Nanobody mutations at the surface of a RelE/ParE family toxin

The site on this bacterial type II toxin-antitoxin system RelE/ParE family toxin posed a mixed chemical problem. A helix placed acidic side chains next to basic and hydrophobic ones, beside a strand with exposed backbone, so a binder had to accommodate charge, shape and hydrogen bonding together. All structures and binding effects described here were model predictions, not experimental findings.

Target sequence: MPPRPLQITAFTRPNSKFAKMVRRLPSRMQRELERVIDELCAGELAPGRNLERLRIGDNFYSVRLNRNFRFVFSILDDGIGWAIAVGPHDTAYEVAERSQQ

Starting nanobody: QVQLVESGGGLVQAGGTLKLSCAASGSISTFNRMAWYRQAPGKQRELVASISILDRTDYADSVKGRFTISKDNAENTLYLRMNSLKPEDTAVYYCKARQASNRRTYEYWGQGTQVTVSS

Structure prediction before any mutation:
């Protein structure tokens, strides 16, 4: 049986650490992140996003911006998405792991 | 049902400055995108500037360098600061907000505010 769809009502405004990560992205990836956030809130992920629940943290998820870039976020009890990390694959997961310390 | 109300329009001489405000009846912190559009008489409504939830801004080429979009989440207000105004900027300016929530997409429009730039 397929799992229940991910329910996200909205994302919170990013904190300063996440905002810095966004500013370091190529402009094309910044626009792709905006699309992914829209897709997540609408419940209509484009093909190839490869939504995964991560073993680290509680309710941590990742999606692909493209082949090389990942967006890591969590979902709070009220369905609010909380942005954690964005960047190249290994960097995004490393940042997410350190947020648990 | 969010309501958007624009203000700050008026008559200004070419080269002047105006600051438009768009007050929302609810929180704007979770809106995916907000924008200013304008419509001159006999023309189609066109995008002027937009700002995303990530605070990324985009501008029409005709206003780039002269206009600045911003928002204040605490006051639930979107702004457009317009410098170096030209007669070609004469139009009704509309505030738009887009919210994707609960598997639906909502668009809200204000009623518009008139900007008239005289030579």
């Amino acid at each position: 049986m397929p799992p229940r769809p991910l329910q996200i009502t909205a994302f919170t405004r990013p904190n300063s650490k996440f905002a810095k990560m966004v500013r370091r992205l190529p402009s094309r990836m910044q626009r792709e992140l905006e699309r992914v956030i829209d897709e997540l809130c609408a419940g209509e992920l484009a093909p190839g996003r490869n939504l995964e629940r991560l073993r680290i943290g509680d309710n941590f998820y990742s999606v692909r911006l493209n082949r090389n870039f990942r967006f890591v976020f969590s979902i709070l009890d009220d369905g609010i998405g909380w942005a954690i990390a964005v960047g190249p694959h290994d960097t995004a997961y490393e940042v997410a792991e350190r947020s648990q310390q | 049902q969010v309501q958007l109300v624009e203000s700050g329009g008026g008559l200004v001489q070419a080269g002047g400055t105006l600051k438009l405000s768009c007050a929302a009846s609810g929180s704007i912190s979770t809106f995916n995108r907000m924008a200013w559009y304008r419509q001159a008489p006999g023309k189609q409504r066109e995008l002027v500037a937009s700002i995303s939830i990530l605070d990324r801004t985009d501008y029409a080429d005709s206003v780039k360098g002269r206009f600045t979009i911003s928002k204040d989440n605490a006051e639930n207000t979107l702004y457009l600061r317009m410098n170096s105004l030209k007669p070609e900027d004469t139009a009704v300016y509309y505030c738009k907000a887009r919210q994707a929530s609960n598997r639906r997409t909502y668009e809200y429009w204000g009623q518009g505010t008139q900007v008239t730039v005289s030579s």

Residues were numbered sequentially along each chain, not by an antibody scheme. All mutations were in the nanobody, and each mutant was compared with the parent sequence, meaning the best design up to that point.

(1) The p.Ile53Tyr/p.Arg103Lys variant was predicted to bind the target less well. In the parent, Ile53 in CDR2 packed against target Phe11, and Arg103 in CDR3 hydrogen-bonded to the backbone of target Gly43. The mutant could not be placed reliably, so added bulk at 53 and shorter reach at 103 remained only possible explanations.

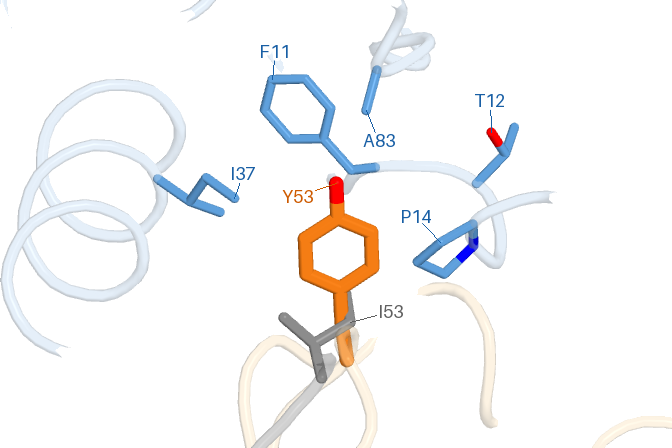
Binder p.Ile53Tyr near target Phe11 and Ile37, with the old side chain gray, the new one orange and target residues blue. Here and below, any dashes link polar atoms that lie close in one sampled model; the text goes by what most predictions agree on, which may be fewer bonds.

(2) With p.Asn102Val/p.Arg103Leu, the modelled complex seemed more loosely bound. Asn102 in CDR3 had only grazed target Ile8, Thr9 and Cys41. The new contacts were uncertain, but a leucine side chain could not donate the hydrogen bond that Arg103 had made to target Gly43.

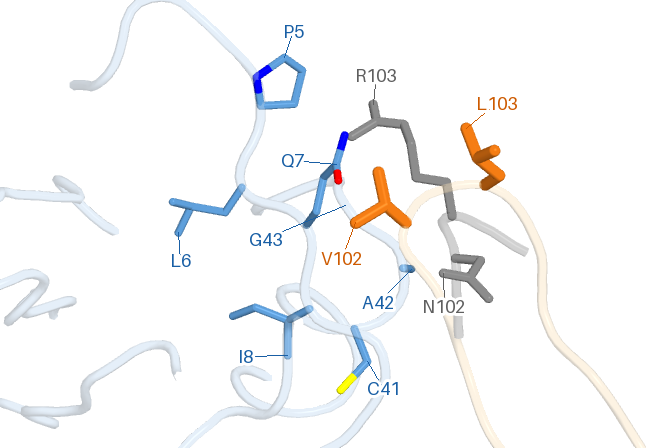
Binder p.Asn102Val/p.Arg103Leu near target Ile8, Cys41 and Gly43.

(3) The binder with p.Asn32Arg/p.Ile53Trp was expected to underperform the parent sequence. Asn32 in CDR1 had hydrogen-bonded to target Asp38. Arginine offered a complementary charge, but both replacements were much larger and may have crowded the helix and target Phe11. No dependable binding geometry emerged.

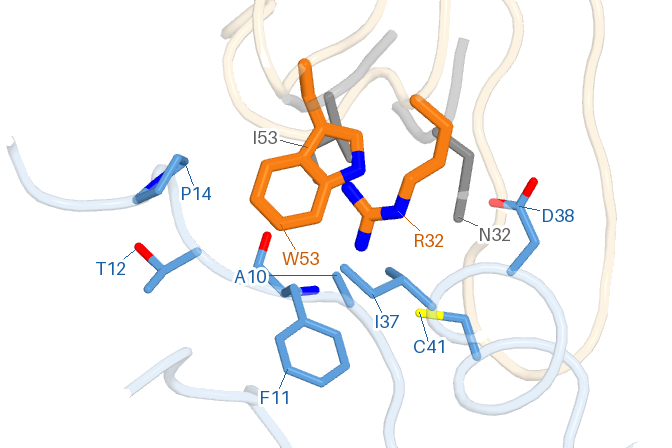
Binder p.Asn32Arg/p.Ile53Trp near target Phe11, Ile37 and Asp38.

(4) For p.Asp55Glu/p.Ser101Asp, the predicted effect on binding was unfavorable. Asp55 in CDR2 had formed a salt bridge with target Arg13, and Ser101 in CDR3 a hydrogen bond with the target Thr9 backbone. Glutamate kept the charge at greater length, while aspartate replaced a hydroxyl with a carboxylate. The unresolved complex did not show which mattered.

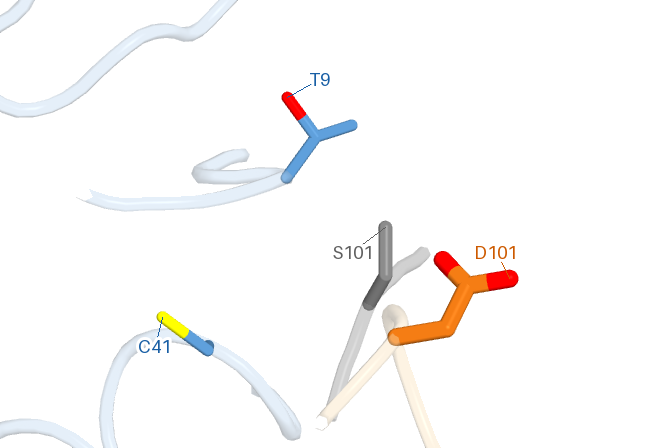
Binder p.Ser101Asp near target Thr9 and Cys41.

(5) The p.Ile53Asn/p.Ser101Tyr variant was computed to bind more weakly. Asparagine put a polar amide where isoleucine had met target Phe11, and tyrosine put a large ring where serine had met the Thr9 backbone. Either could have been a poor fit, although the orientation was too uncertain to tell.

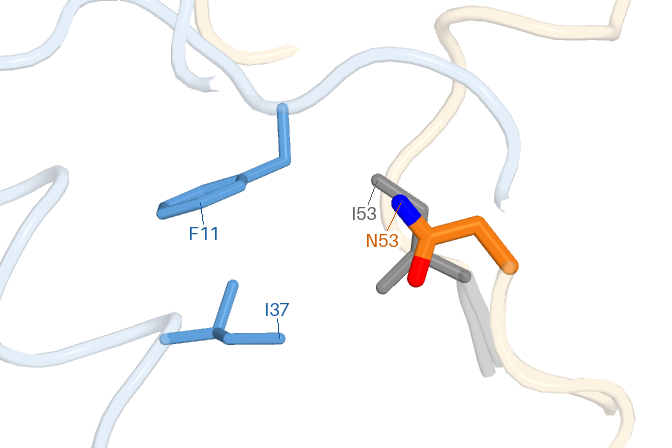
Binder p.Ile53Asn near target Phe11 and Ile37.

(6) With p.Leu54Arg/p.Thr105Arg, the predicted association seemed looser. Leu54 in CDR2 had rested on target Leu33, Glu34 and Ile37, whereas Thr105 in CDR3 had no stable contact. No reliable arrangement was found, but placing a charge on that largely hydrophobic patch was a plausible cost.

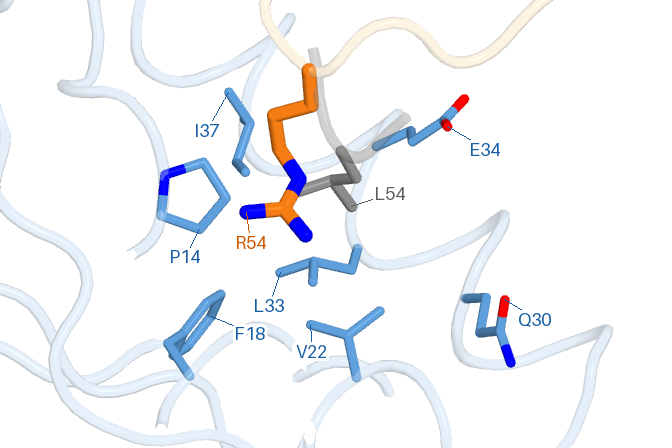
Binder p.Leu54Arg near target Leu33, Glu34 and Ile37.

(7) The binder with p.Asp55Gln/p.Arg56Asn fell short of the parent sequence in predicted binding. These CDR2 residues had formed salt bridges with target Arg13 and Glu34, respectively. Neutral amides could sustain neither, which may have outweighed relief of the repulsion between Arg56 and target Arg31. Their own contacts remained undetermined.

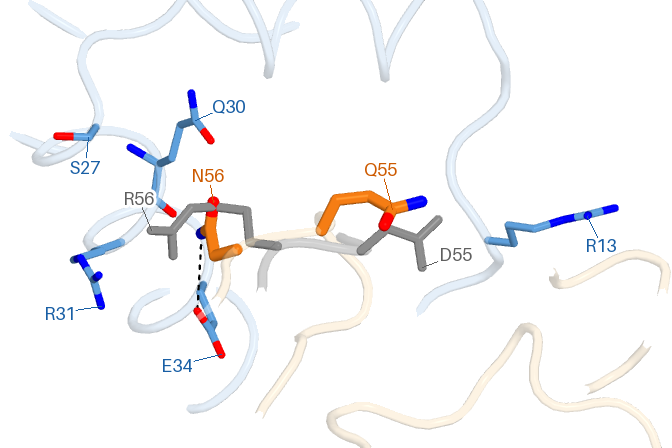
Binder p.Asp55Gln/p.Arg56Asn near target Arg13, Gln30, Arg31 and Glu34.

(8) The computed verdict on p.Asn32Tyr/p.Asp55Asn was unfavorable. A bulky ring replaced the compact amide bonded to target Asp38, and the charge that had paired with target Arg13 was removed. Both polar contacts were plausibly disturbed, though the mutant had no well-defined placement.

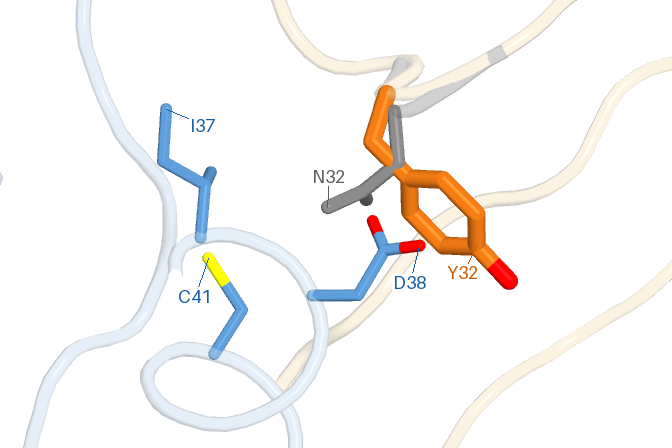
Binder p.Asn32Tyr, overlaid on the parent's pose, near target Ile37, Asp38 and Cys41.

(9) The p.Asn32Phe/p.Arg103Asp variant was predicted to be a poorer binder. Phenylalanine offered no hydrogen bond to target Asp38, and the short, negative aspartate was an unlikely substitute for arginine at the Gly43 backbone. The model could not confirm either inference.

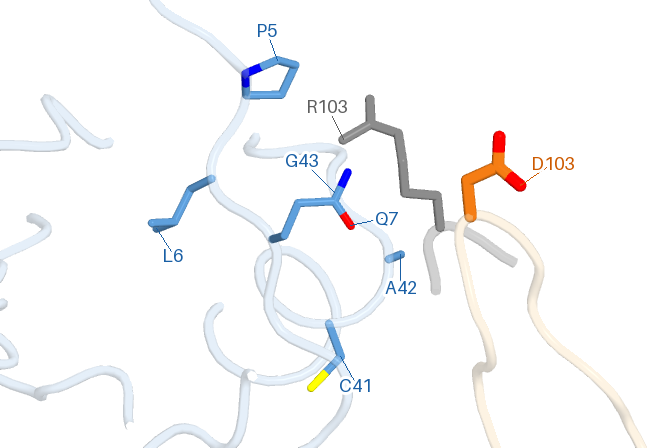
Binder p.Arg103Asp, overlaid on the parent's pose, near target Cys41, Ala42 and Gly43.

(10) With p.Ser29Asn/p.Arg56Gln, the complex seemed less tightly bound in the model. Ser29 in CDR1 had only brushed target Phe11 and Arg13. The new geometry was unclear, but as in mutant 7, position 56 lost the charge needed for a salt bridge with target Glu34.

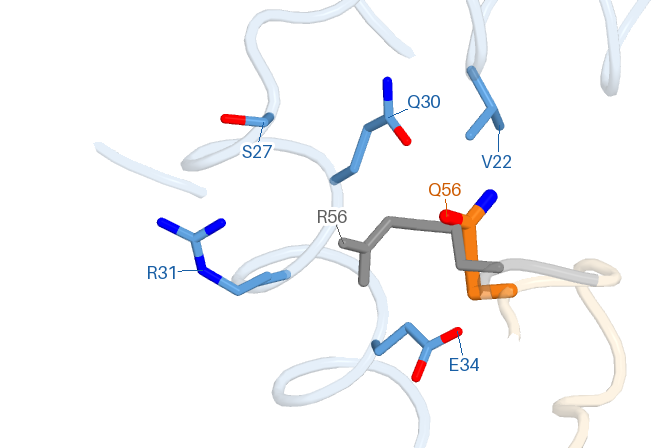
Binder p.Arg56Gln near target Gln30, Arg31 and Glu34.

(11) The binder with p.Asn32Val/p.Arg103His was predicted to trail the parent sequence. Valine was compact but could not hydrogen-bond to target Asp38, and histidine lacked arginine's reach toward target Gly43. Without a trustworthy structure, neither could be singled out.

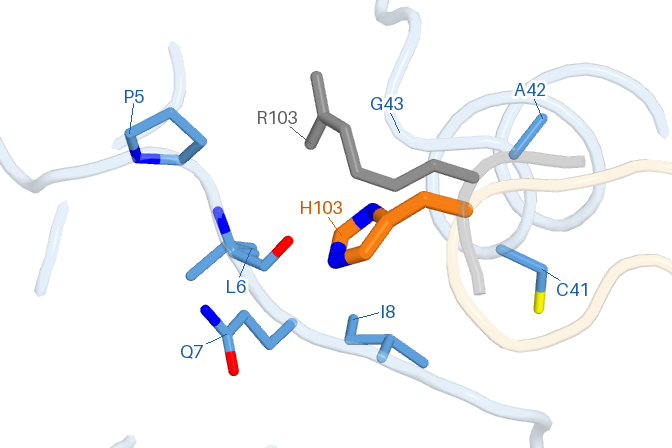
Binder p.Arg103His near target Cys41, Ala42 and Gly43.

(12) For p.Ile53Lys/p.Ala100Ile, the modelled effect on binding was adverse. Lysine brought a charge to the hydrophobic contact with target Phe11, while isoleucine considerably enlarged the CDR3 residue that had touched target Cys41. The interface was not resolved, so the pair did not establish whether position 100 tolerated isoleucine.

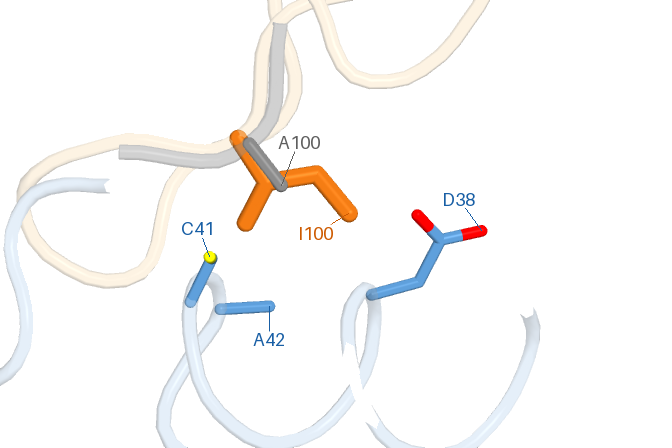
Binder p.Ala100Ile, overlaid on the parent's pose, near target Asp38, Cys41 and Ala42.

(13) The p.Ser52Pro/p.Ala100Glu variant was expected to bind less strongly. Ser52 in CDR2 had hydrogen-bonded to target Glu34, which proline could not do. Glutamate at 100 may also have been repelled by target Asp38, although no convincing complex was obtained.

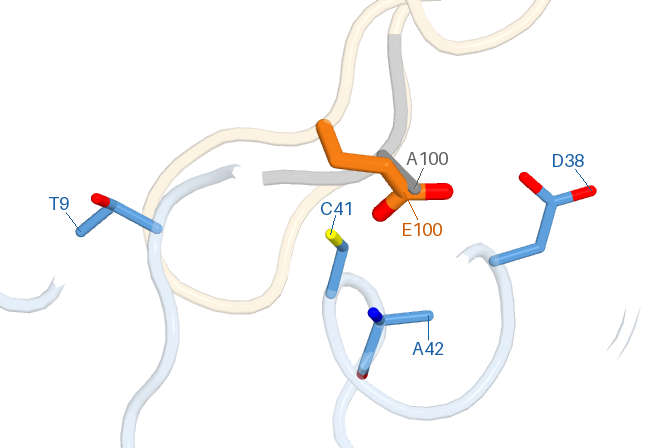
Binder p.Ala100Glu, overlaid on the parent's pose, near target Asp38 and Cys41.

(14) With p.Leu54Ile/p.Ala100Val, the predicted complex seemed far more tightly bound. Ile54 kept leucine's contacts with target Leu33 and Glu34 and exchanged Ile37 for Val22 and Gln30. Val100 retained target Cys41 and added Ala42. These modest, branched hydrophobic side chains apparently fitted the helical surface better without sacrificing polar groups, though their contributions were not separated. This mutant became the parent sequence.

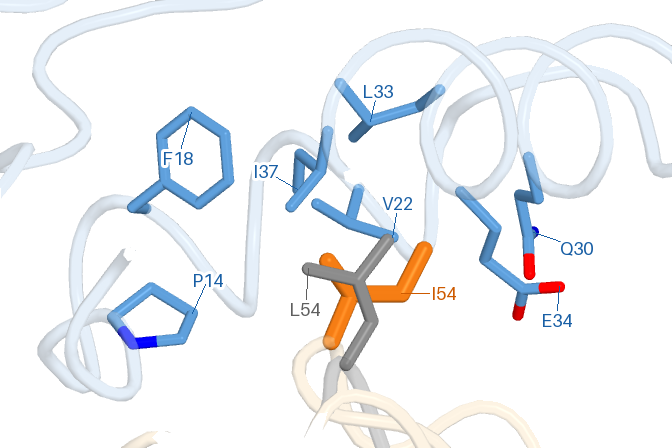
Binder p.Leu54Ile near target Val22, Gln30, Leu33, Glu34 and Ile37.

(15) The binder with p.Arg98Met/p.Asn102Pro was predicted to outbind the parent sequence. Arg98 in CDR3 had formed a salt bridge with target Asp38; Met98 made no lasting contact, but binder Arg33 in CDR1 took up that pairing. The backbone hydrogen bond that Asn102 made to target Thr9 in this parent disappeared, as did the bond from Ser101, and Pro102 touched the target only lightly. These contacts did not readily explain the gain, although proline may have stiffened the loop. Both mutations were carried forward.

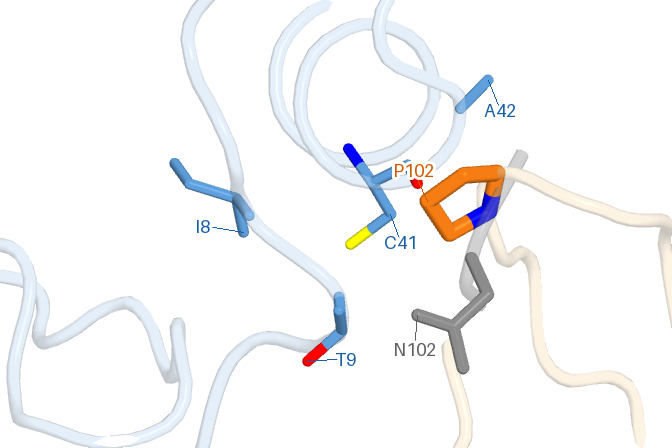
Binder p.Asn102Pro near target Ile8, Thr9, Cys41 and Ala42.

(16) For p.Met98Glu/p.Ser101Thr, the predicted effect on binding was neutral. Neither methionine nor glutamate at 98 engaged the target steadily, and threonine at 101, like serine, merely skimmed target Cys41 and Ala42. Both positions appeared peripheral in this background, and the parent sequence was retained.

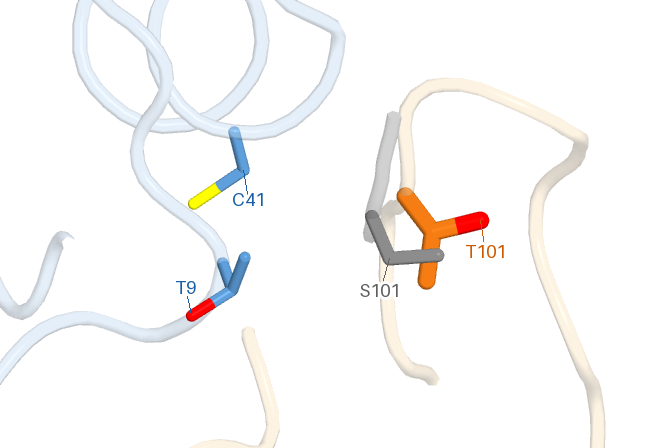
Binder p.Ser101Thr near target Thr9 and Cys41.

The best design was mutant 15, carrying p.Leu54Ile/p.Arg98Met/p.Ala100Val/p.Asn102Pro. Its predicted binding was far better than that of the starting nanobody, and its interface was modelled with confidence.

Final sequence: QVQLVESGGGLVQAGGTLKLSCAASGSISTFNRMAWYRQAPGKQRELVASISIIDRTDYADSVKGRFTISKDNAENTLYLRMNSLKPEDTAVYYCKAMQVSPRRTYEYWGQGTQVTVSS

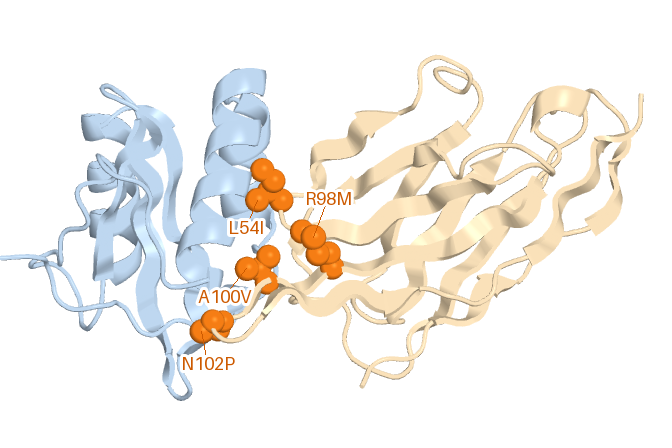
The whole final complex, with the target pale blue, the binder pale orange and side chains that differ from the start as orange spheres.

Overall, the predictions favored medium-sized, branched hydrophobic side chains on the binder: Ile53 against target Phe11 and Ile37, Ile54 against Val22 and Leu33, and Val100 against Cys41 and Ala42. They also favored hydrogen-bond donors and positive charges facing the acidic helix. Binder Ser52 and Arg56 engaged target Glu34, binder Asn32 engaged Asp38, and binder Arg33 bridged both. Along the target strand and adjoining loop, binder Thr30 packed on Ala10 and Phe11, while the Ser29 backbone and framework Asn73 met Arg13.

Because every mutant was a pair, the cautions remained inferences. The predictions argued against charge at 53, 54 or 100, aromatic bulk at 32 or 53, and loss of the polar groups at 32, 52 or 56. Replacing Asp55 or Arg103 also accompanied weaker predicted binding, although neither remained a principal contact in the final model. The favored binder fitted hydrophobic residues closely to the helical surface while keeping partners for both target Glu34 and Asp38.